# Nanobody mutations against an SH3 domain-containing protein from Enterobacterales

Target sequence: MRNIVLALTLSVSTAPFAATLQSGVYEELQLAVSPSGEVTGYYSETMGVGVTRNCAFALAGNVSQNGEAEISSWSSDVLPGHLSATADGVTLKIANGQSHDGCMNVMVPQINEGIALSKTQSTQWISLAEVVDDRVYLSSTPDASTRRKAWIVKDDVVGVLKTGQGWTQIQFISEAGKSTTGWVNSKSIKPLTPPAG

Starting nanobody: QVQLVESGGGLVQAGGSLRLSCAASGRTDGIKYMGWFRQAPGKEREFVAVVYWEDGSTDYAHSVKGRFTISRDNAKNTVYLQMNSLKPEDTAVYYCAVKILLPTLRSYRYWGQGTQVTVSS

The two are predicted to dock like this:
Amino acid sequence: MRNIVLALTLSVSTAPFAATLQSGVYEELQLAVSPSGEVTGYYSETMGVGVTRNCAFALAGNVSQNGEAEISSWSSDVLPGHLSATADGVTLKIANGQSHDGCMNVMVPQINEGIALSKTQSTQWISLAEVVDDRVYLSSTPDASTRRKAWIVKDDVVGVLKTGQGWTQIQFISEAGKSTTGWVNSKSIKPLTPPAG
Amino acid sequence: QVQLVESGGGLVQAGGSLRLSCAASGRTDGIKYMGWFRQAPGKEREFVAVVYWEDGSTDYAHSVKGRFTISRDNAKNTVYLQMNSLKPEDTAVYYCAVKILLPTLRSYRYWGQGTQVTVSS
Repeated sequence: MRNIVLALTLSVSTAPFAATLQSGVYEELQLAVSPSGEVTGYYSETMGVGVTRNCAFALAGNVSQNGEAEISSWSSDVLPGHLSATADGVTLKIANGQSHDGCMNVMVPQINEGIALSKTQSTQWISLAEVVDDRVYLSSTPDASTRRKAWIVKDDVVGVLKTGQGWTQIQFISEAGKSTTGWVNSKSIKPLTPPAG
Repeated sequence: QVQLVESGGGLVQAGGSLRLSCAASGRTDGIKYMGWFRQAPGKEREFVAVVYWEDGSTDYAHSVKGRFTISRDNAKNTVYLQMNSLKPEDTAVYYCAVKILLPTLRSYRYWGQGTQVTVSS
């Protein structure tokens, strides 16, 4: 009587470790993922030199148990979408995403099924925020007396690094990729949140 | 810096054909896609056709699907738009576009100068 030992190959499909959604710059997308899994993002691209129309929209959502995020995206109307991490970036999917304000002029249909966006910079952002005052000077400490000459303007989107006692430390990244970090009064910025509706 | 050189526009009767071409030169490493947009008088620029560089797949605006075909020559960084069964509503300036991911910066879009296509009824 020959005993057949069935070697249970535990094909643990450890699926290759699924990449995790992380804060950073992903081509035209700025993305923040908080330690609690809150997601905020801002997509912005211009039509080019000498053309000032922008394709821009914000997004927000939460990382689910599978490590992906269902999101709301908006410029005027709210469109549902999806974010997932890849080995070298993210995939951003927004059905009818070309219909965001200014985006019909520059976007290709790939956004509808998922556009691959490579990570170009790692950041430590916990959220994104929008500047609400016309001009906001940066301070080197959370104190108005350390005001610098550098400023940001209304509707600029900034990465939030930390908050405390009425001040927020932000990072602004220019179109050219230059990073500027400083403190602003927390009343001068607001969170990116979907419009009611 | 990238330069786009478009050619092939002109005047054509409805039902006719034209072939547009667009060659990219300069710093062309990192092309994500090349394609065509168009802008009719009084209208916003709109997507027409695209070829994705990674896998050669294509997409078309609904209004041109079945009539227009985009193709590429990777060795020349060139795309072609074969436009068949042209209609008066295809009359527009056609713009070539390229999307490029640079290693150290966000991705960039460049435009050609545009080429006029006029379809007479």

The site pairs a hydrophobic stretch of the target (Val106, Met107, Val108, Pro109), flanked by Asn105 and Gln110, with the acidic Glu27, Glu28 and Glu45. The binder's framework, CDR1 and CDR2 cover the former, while CDR1 and CDR3 reach the acids.

All structures and binding effects here are computed, not measured. Numbering is sequential along each chain. Each round mutates the parent, the best binder so far.

## Round 1: Asp59 to Thr

Following Asp59 to Thr, the binder is predicted to bind less tightly. This CDR2 residue trades packing on target Pro109 for a hydrogen bond to Gln110. Binder Val50 and Tyr52 also leave target Val108, and binder Arg45 leaves target Met47. The parent stays.

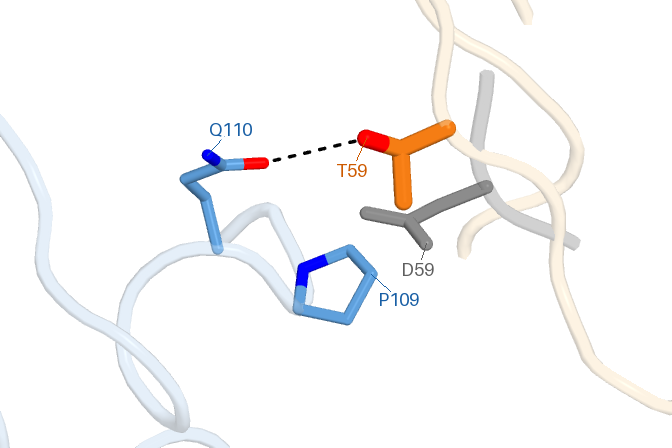
Asp59 to Thr beside target Pro109 and Gln110, with the old side chain gray, the new one orange and target residues blue. Dashes in these pictures mark polar contacts in a single prediction; the text follows the consensus of the predictions, so the two can differ.

## Round 2: Asp59 to Thr, Leu101 to Ile, Leu102 to Phe

With these mutations, the binder appears to bind more tightly in the model, and becomes the parent. Thr59 again bonds to target Gln110. In CDR3, Ile101 packs on target Glu27 as leucine did, and position 102 still has no lasting contact. Binder Phe37 gains target Met107, and binder Arg45 bonds to the target backbone at Val49 and Asn105.

The packing lost in round 1 is lost here too, so it cannot alone explain that result. The improvement presumably needs one or both CDR3 mutations.

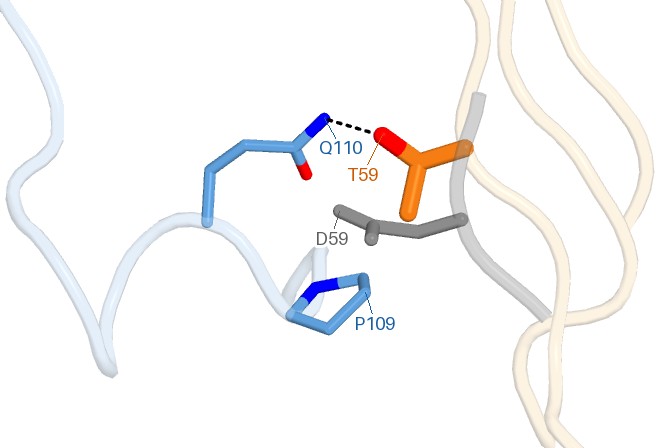
Asp59 to Thr with target Pro109 and Gln110.

## Round 3: Tyr33 to Ile, Val50 to Leu, Thr59 to Ala, Leu105 to Arg

Predicted affinity following these mutations turns out far lower, with no reliable placement on the target. In the parent, which stays, Tyr33 (CDR1) rests on target Val108, Val50 grazes Gln110, Thr59 bonds to it, and Leu105 (CDR3) lies against target Ala176. The variant removes a ring and a hydroxyl and adds a charge, and their effects cannot be separated.

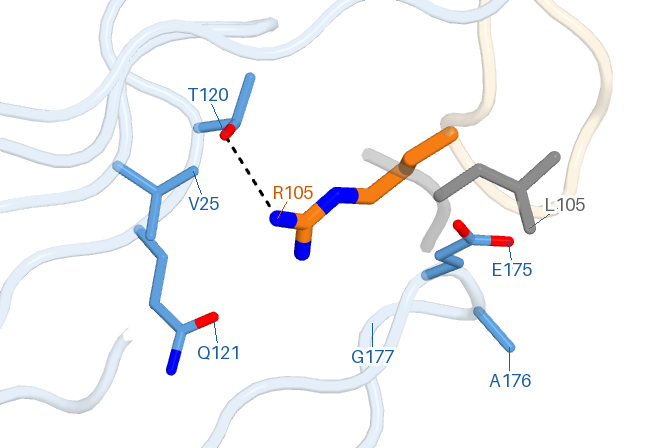
Leu105 to Arg near target Glu175, Ala176 and Gly177.

## Round 4: Tyr108 to Lys

Tyr108 to Lys has essentially no effect on predicted binding. The CDR3 tyrosine packs on target Glu27 and hydrogen-bonds to Thr120, whereas lysine finds no stable partner despite the nearby acids. Binder Lys32 and Arg106 now pack on Glu27, perhaps compensating. The parent is kept.

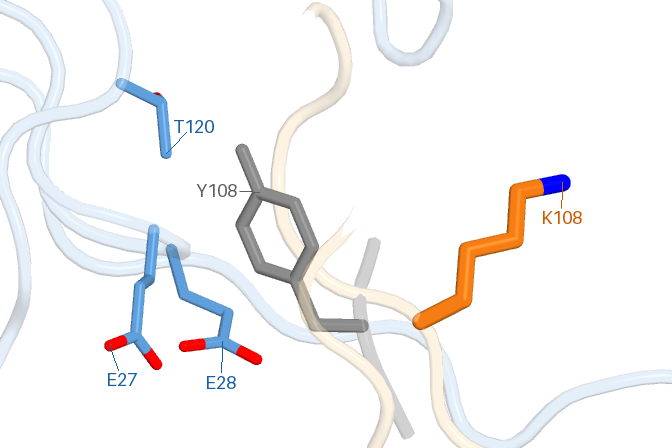
Tyr108 to Lys with target Glu27, Glu28 and Thr120.

## Round 5: Arg106 to Tyr

Once Arg106 becomes Tyr, the binder is expected to bind about as before. This CDR3 arginine hydrogen-bonds to target Gln30 and the Ile173 backbone, and packs on Gln30 and Glu175. Tyrosine only rests on target Ala176, which suggests that the arginine's contacts bring little net benefit. The parent stays.

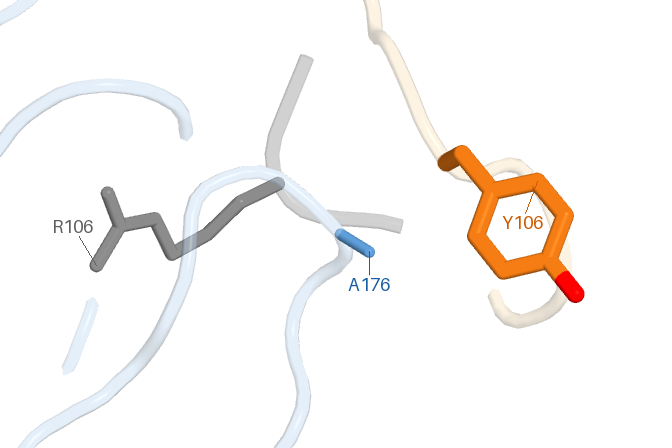
Arg106 to Tyr beside target Ala176, with the old binder laid onto the new pose.

## Round 6: Tyr33 to His, Ile101 to Phe, Leu105 to Val, Ser107 to Arg

Binding was computed for these mutations, which together hurt it. Phe101 extends from target Glu27 to Ser118 and Thr120, but His33 only brushes target Val108. Val105 loses target Ala176, and Arg107 holds no contact where serine grazed Glu175. The smaller, more polar ring at 33 may contribute, though it is not tested alone. The parent stays.

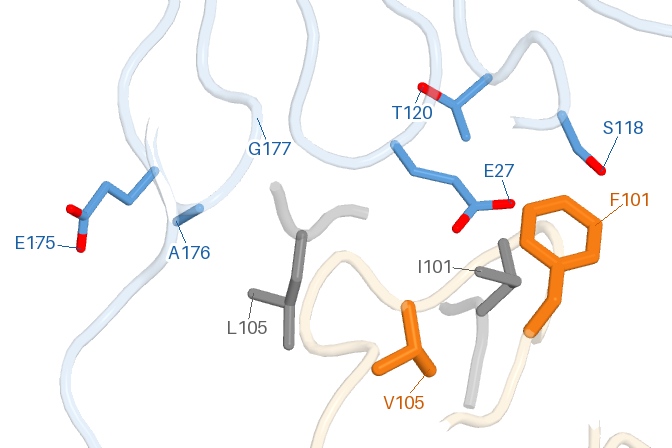
Ile101 to Phe and Leu105 to Val with target Glu27, Ser118, Thr120 and Ala176.

## Round 7: Tyr33 to Met, Tyr52 to Glu, Arg109 to Tyr

Following these mutations, the binder is predicted to bind far less tightly, and its pose is uncertain. The parent, which is retained, packs Tyr33 on target Val108 and Tyr52 (CDR2) on Gln110. Its Arg109 (CDR3) forms a salt bridge with target Glu45, and both packs on and bonds to target Val106. Losing either ring or the charge could matter.

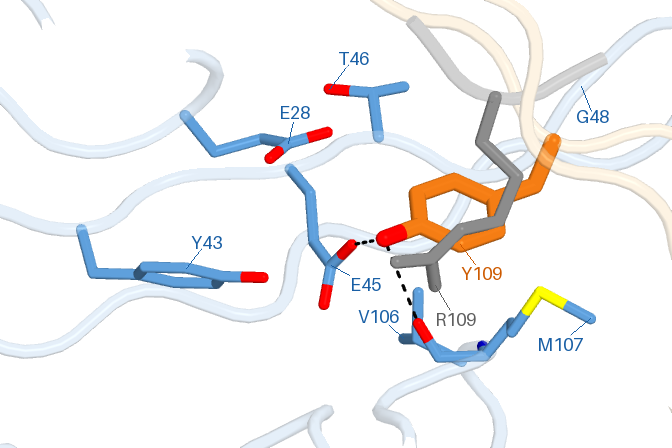
Arg109 to Tyr near target Glu45, Thr46 and Val106.

## Round 8: Tyr33 to Asp

With Tyr33 to Asp, the modelled binder appears to bind far less tightly. Tyrosine covers target Val108, while aspartate makes no sustained contact. Binder Tyr52 gains a hydrogen bond to target Gln110, and binder Arg45 loses its bond to the target Val49 backbone. A short, charged side chain probably cannot shield the valine as a broad ring does. The parent stays.

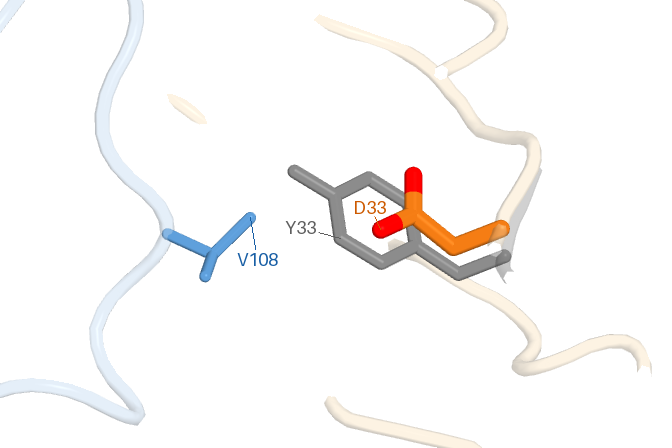
Tyr33 to Asp beside target Val108.

## Round 9: Tyr33 to Arg, Thr59 to Ala, Arg106 to Pro, Arg109 to Val

Computed affinity following these mutations turns out much lower, and no dependable pose emerges. They remove the ring on target Val108, the hydroxyl facing Gln110, and the arginines reaching Gln30 and Glu45. Proline also restricts the CDR3 backbone. Losing Tyr33 is a plausible cause, given round 8, but is not isolated here. The parent stays.

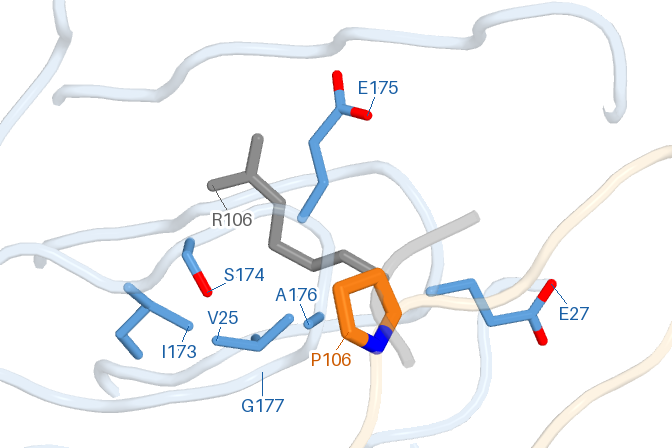
Arg106 to Pro near target Ile173, Ser174 and Glu175.

## Round 10: Thr59 to Met

Thr59 to Met leaves predicted binding about the same. Methionine replaces the hydrogen bond to target Gln110 with packing on Pro109 and Gln110. Binder Tyr52 takes up a bond to Gln110, and binder Val50 regains target Val108. This position seems to accept either a hydroxyl or a flexible nonpolar chain. Thr59 is kept.

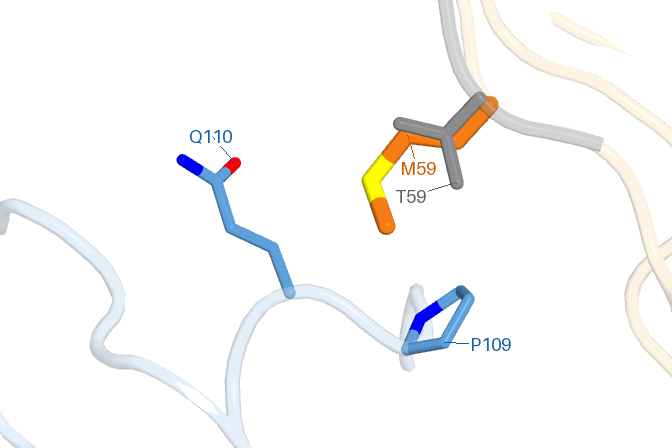
Thr59 to Met with target Pro109 and Gln110.

## Round 11: Tyr33 to Ser, Thr59 to Asp, Lys99 to Tyr, Arg106 to Gly

Once these mutations are made, the binder is expected to bind much more loosely, with no trustworthy pose. Lys99 in the parent's CDR3 forms salt bridges with target Glu27 and Glu28, which neutral tyrosine cannot reproduce. The side chains meeting target Val108, Gln110 and Gln30 change too, so no single mutation takes the blame. The parent stays.

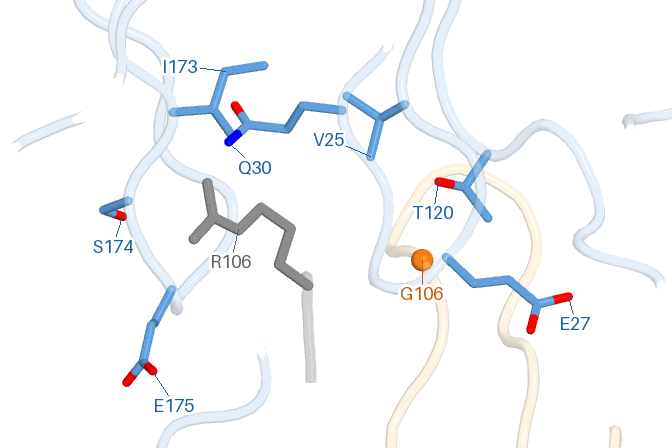
Arg106 to Gly near target Gln30, Ile173 and Glu175, with the variant laid onto the parent's pose.

## Round 12: Arg106 to Gly

Binding was computed for Arg106 to Gly alone, which helps it and gives the new parent. Glycine gives up target Gln30, Ile173 and Glu175, and only skims Thr120. The pose shifts: binder Tyr108 leaves target Glu27 and Thr120, while binder Ser107 packs on Glu27 and hydrogen-bonds to Glu28. Since tyrosine at 106 is neutral, the gain may come from less bulk or a freer backbone rather than from removing the charge.

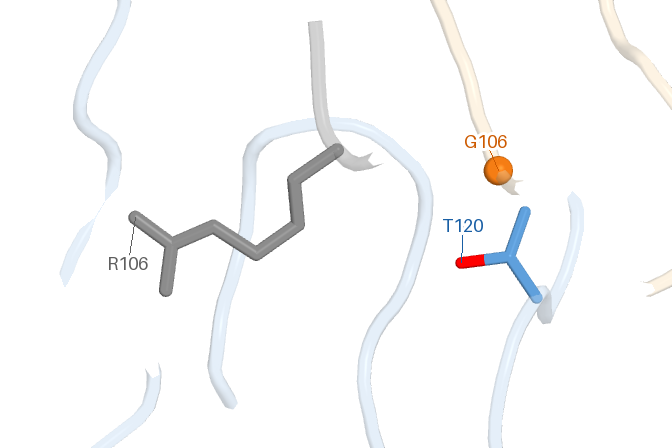
Arg106 to Gly beside target Thr120, with the old binder laid onto the new pose.

## Round 13: Lys32 to Arg, Tyr52 to Asp, Ile101 to Val, Gly106 to Arg

Following these mutations, the binder is predicted to bind far less tightly and cannot be placed reliably. Lys32 (CDR1) normally pairs with target Glu27 and bonds to the Ala116 backbone, and arginine keeps its charge but changes its shape. Asp52 removes the ring on target Gln110, Val101 shortens the side chain on Glu27, and Arg106 undoes the previous gain. The parent stays.

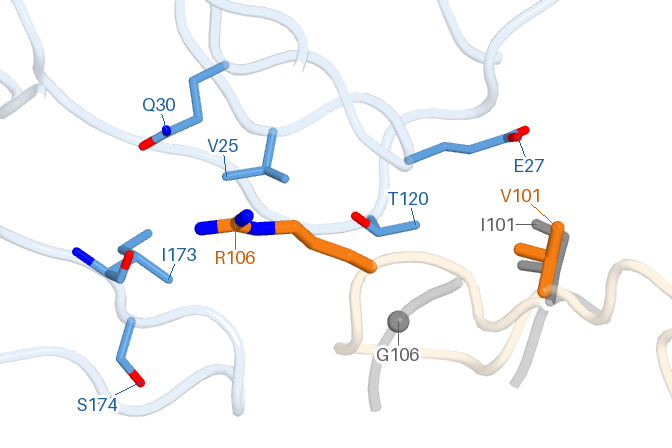
Gly106 to Arg and Ile101 to Val near target Glu27, Gln30 and Thr120, with the variant laid onto the parent's pose.

## Round 14: Tyr52 to Phe, Lys99 to Asn, Gly106 to Ala, Ser107 to Met

With these mutations, the binder appears to bind much less tightly in the model, again without a credible pose. Phe52 keeps a ring for target Gln110, and Ala106 adds only a methyl. Asn99 and Met107 remove the charge and hydroxyl that engage target Glu27 and Glu28, making them the likelier, though unproven, causes. The parent stays.

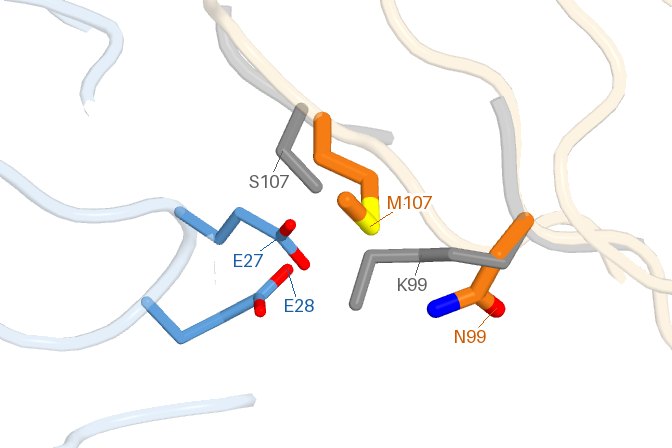
Ser107 to Met and Lys99 to Asn with target Glu27 and Glu28, the variant laid onto the parent's pose.

## Round 15: Ile100 to Leu, Ile101 to Leu, Gly106 to Arg, Tyr108 to Phe

Predicted affinity following these CDR3 mutations turns out far lower. Arg106 reaches target Val25 and the Glu28 backbone, and Phe108 gains Glu175. Position 100 stays out of contact, and Leu101 only grazes target Glu27 and Ser118. In the framework, Phe37 loses target Met107 and Arg45 loses hydrogen bonds to target Asn105. The new loop contacts may come at the framework's expense. The parent stays.

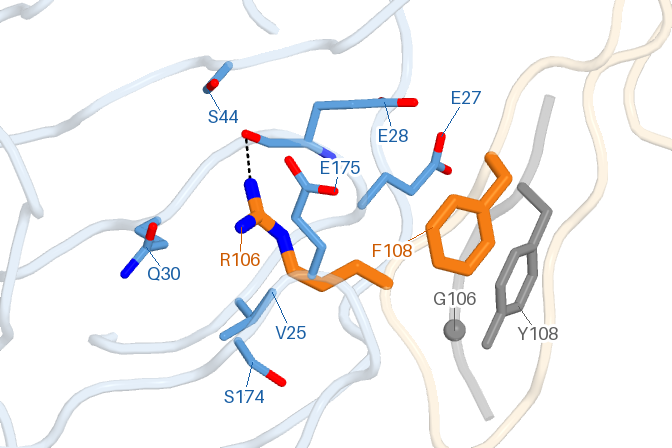
Gly106 to Arg and Tyr108 to Phe near target Val25, Glu28 and Glu175.

## Round 16: Asp55 to Thr, Ile100 to Leu, Tyr108 to Ala, Arg109 to Thr

Together these mutations improve predicted binding and are carried forward. Positions 55 (CDR2) and 100 have no regular target contact before or after, and Ala108 just brushes target Glu28. Thr109 hydrogen-bonds to target Glu45, giving up arginine's salt bridge and its hold on target Val106. That bridge is evidently dispensable in this combination, but the contacts do not explain the gain.

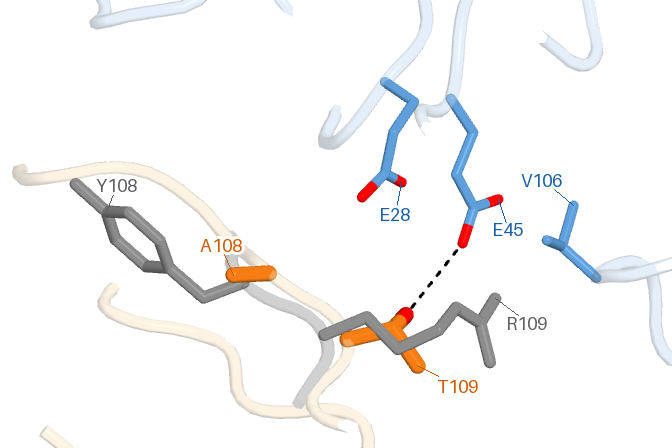
Arg109 to Thr and Tyr108 to Ala with target Glu28, Glu45 and Val106.

## The final design

The round 16 variant is the best overall, with a confidently modelled interface and far better predicted binding than the start. It carries Thr55, Thr59, Leu100, Ile101, Phe102, Gly106, Ala108 and Thr109.

Final sequence: QVQLVESGGGLVQAGGSLRLSCAASGRTDGIKYMGWFRQAPGKEREFVAVVYWETGSTTYAHSVKGRFTISRDNAKNTVYLQMNSLKPEDTAVYYCAVKLIFPTLGSATYWGQGTQVTVSS

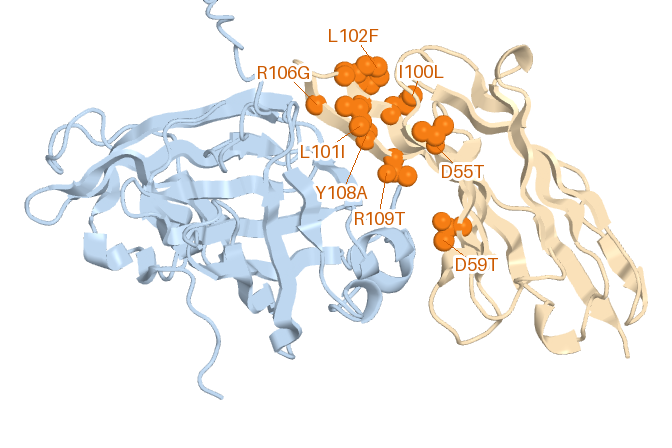
The final complex, with the target pale blue, the binder pale orange and side chains that differ from the start as orange spheres.

## What this target wants

The predictions favor nonpolar cover over the target's Val106 to Pro109 stretch, supplied by binder Tyr33, Phe37, Phe47 and Trp111. Tyr33 has the clearest support: every variant replacing it fares worse, although only aspartate is tested alone. Binder Tyr52 and either threonine or methionine at 59 meet target Gln110. Framework Glu44 pairs with target Arg53 and Arg45 bonds to target Asn105, though neither is mutated here.

At target Glu27 and Glu28, the favored design keeps positive Lys32 and Lys99, a small hydroxyl at 107 and isoleucine packing at 101. Threonine at 109 suffices for target Glu45. Glycine is preferred at binder 106, and 108 needs no ring.

The predictions argue against a short, charged side chain facing target Val108 and, less directly, against removing Lys99 or putting an acid at binder 52. They also discourage restoring bulk at binder 106, since extra CDR3 contacts toward target Gln30 and Glu175 bring no computed advantage.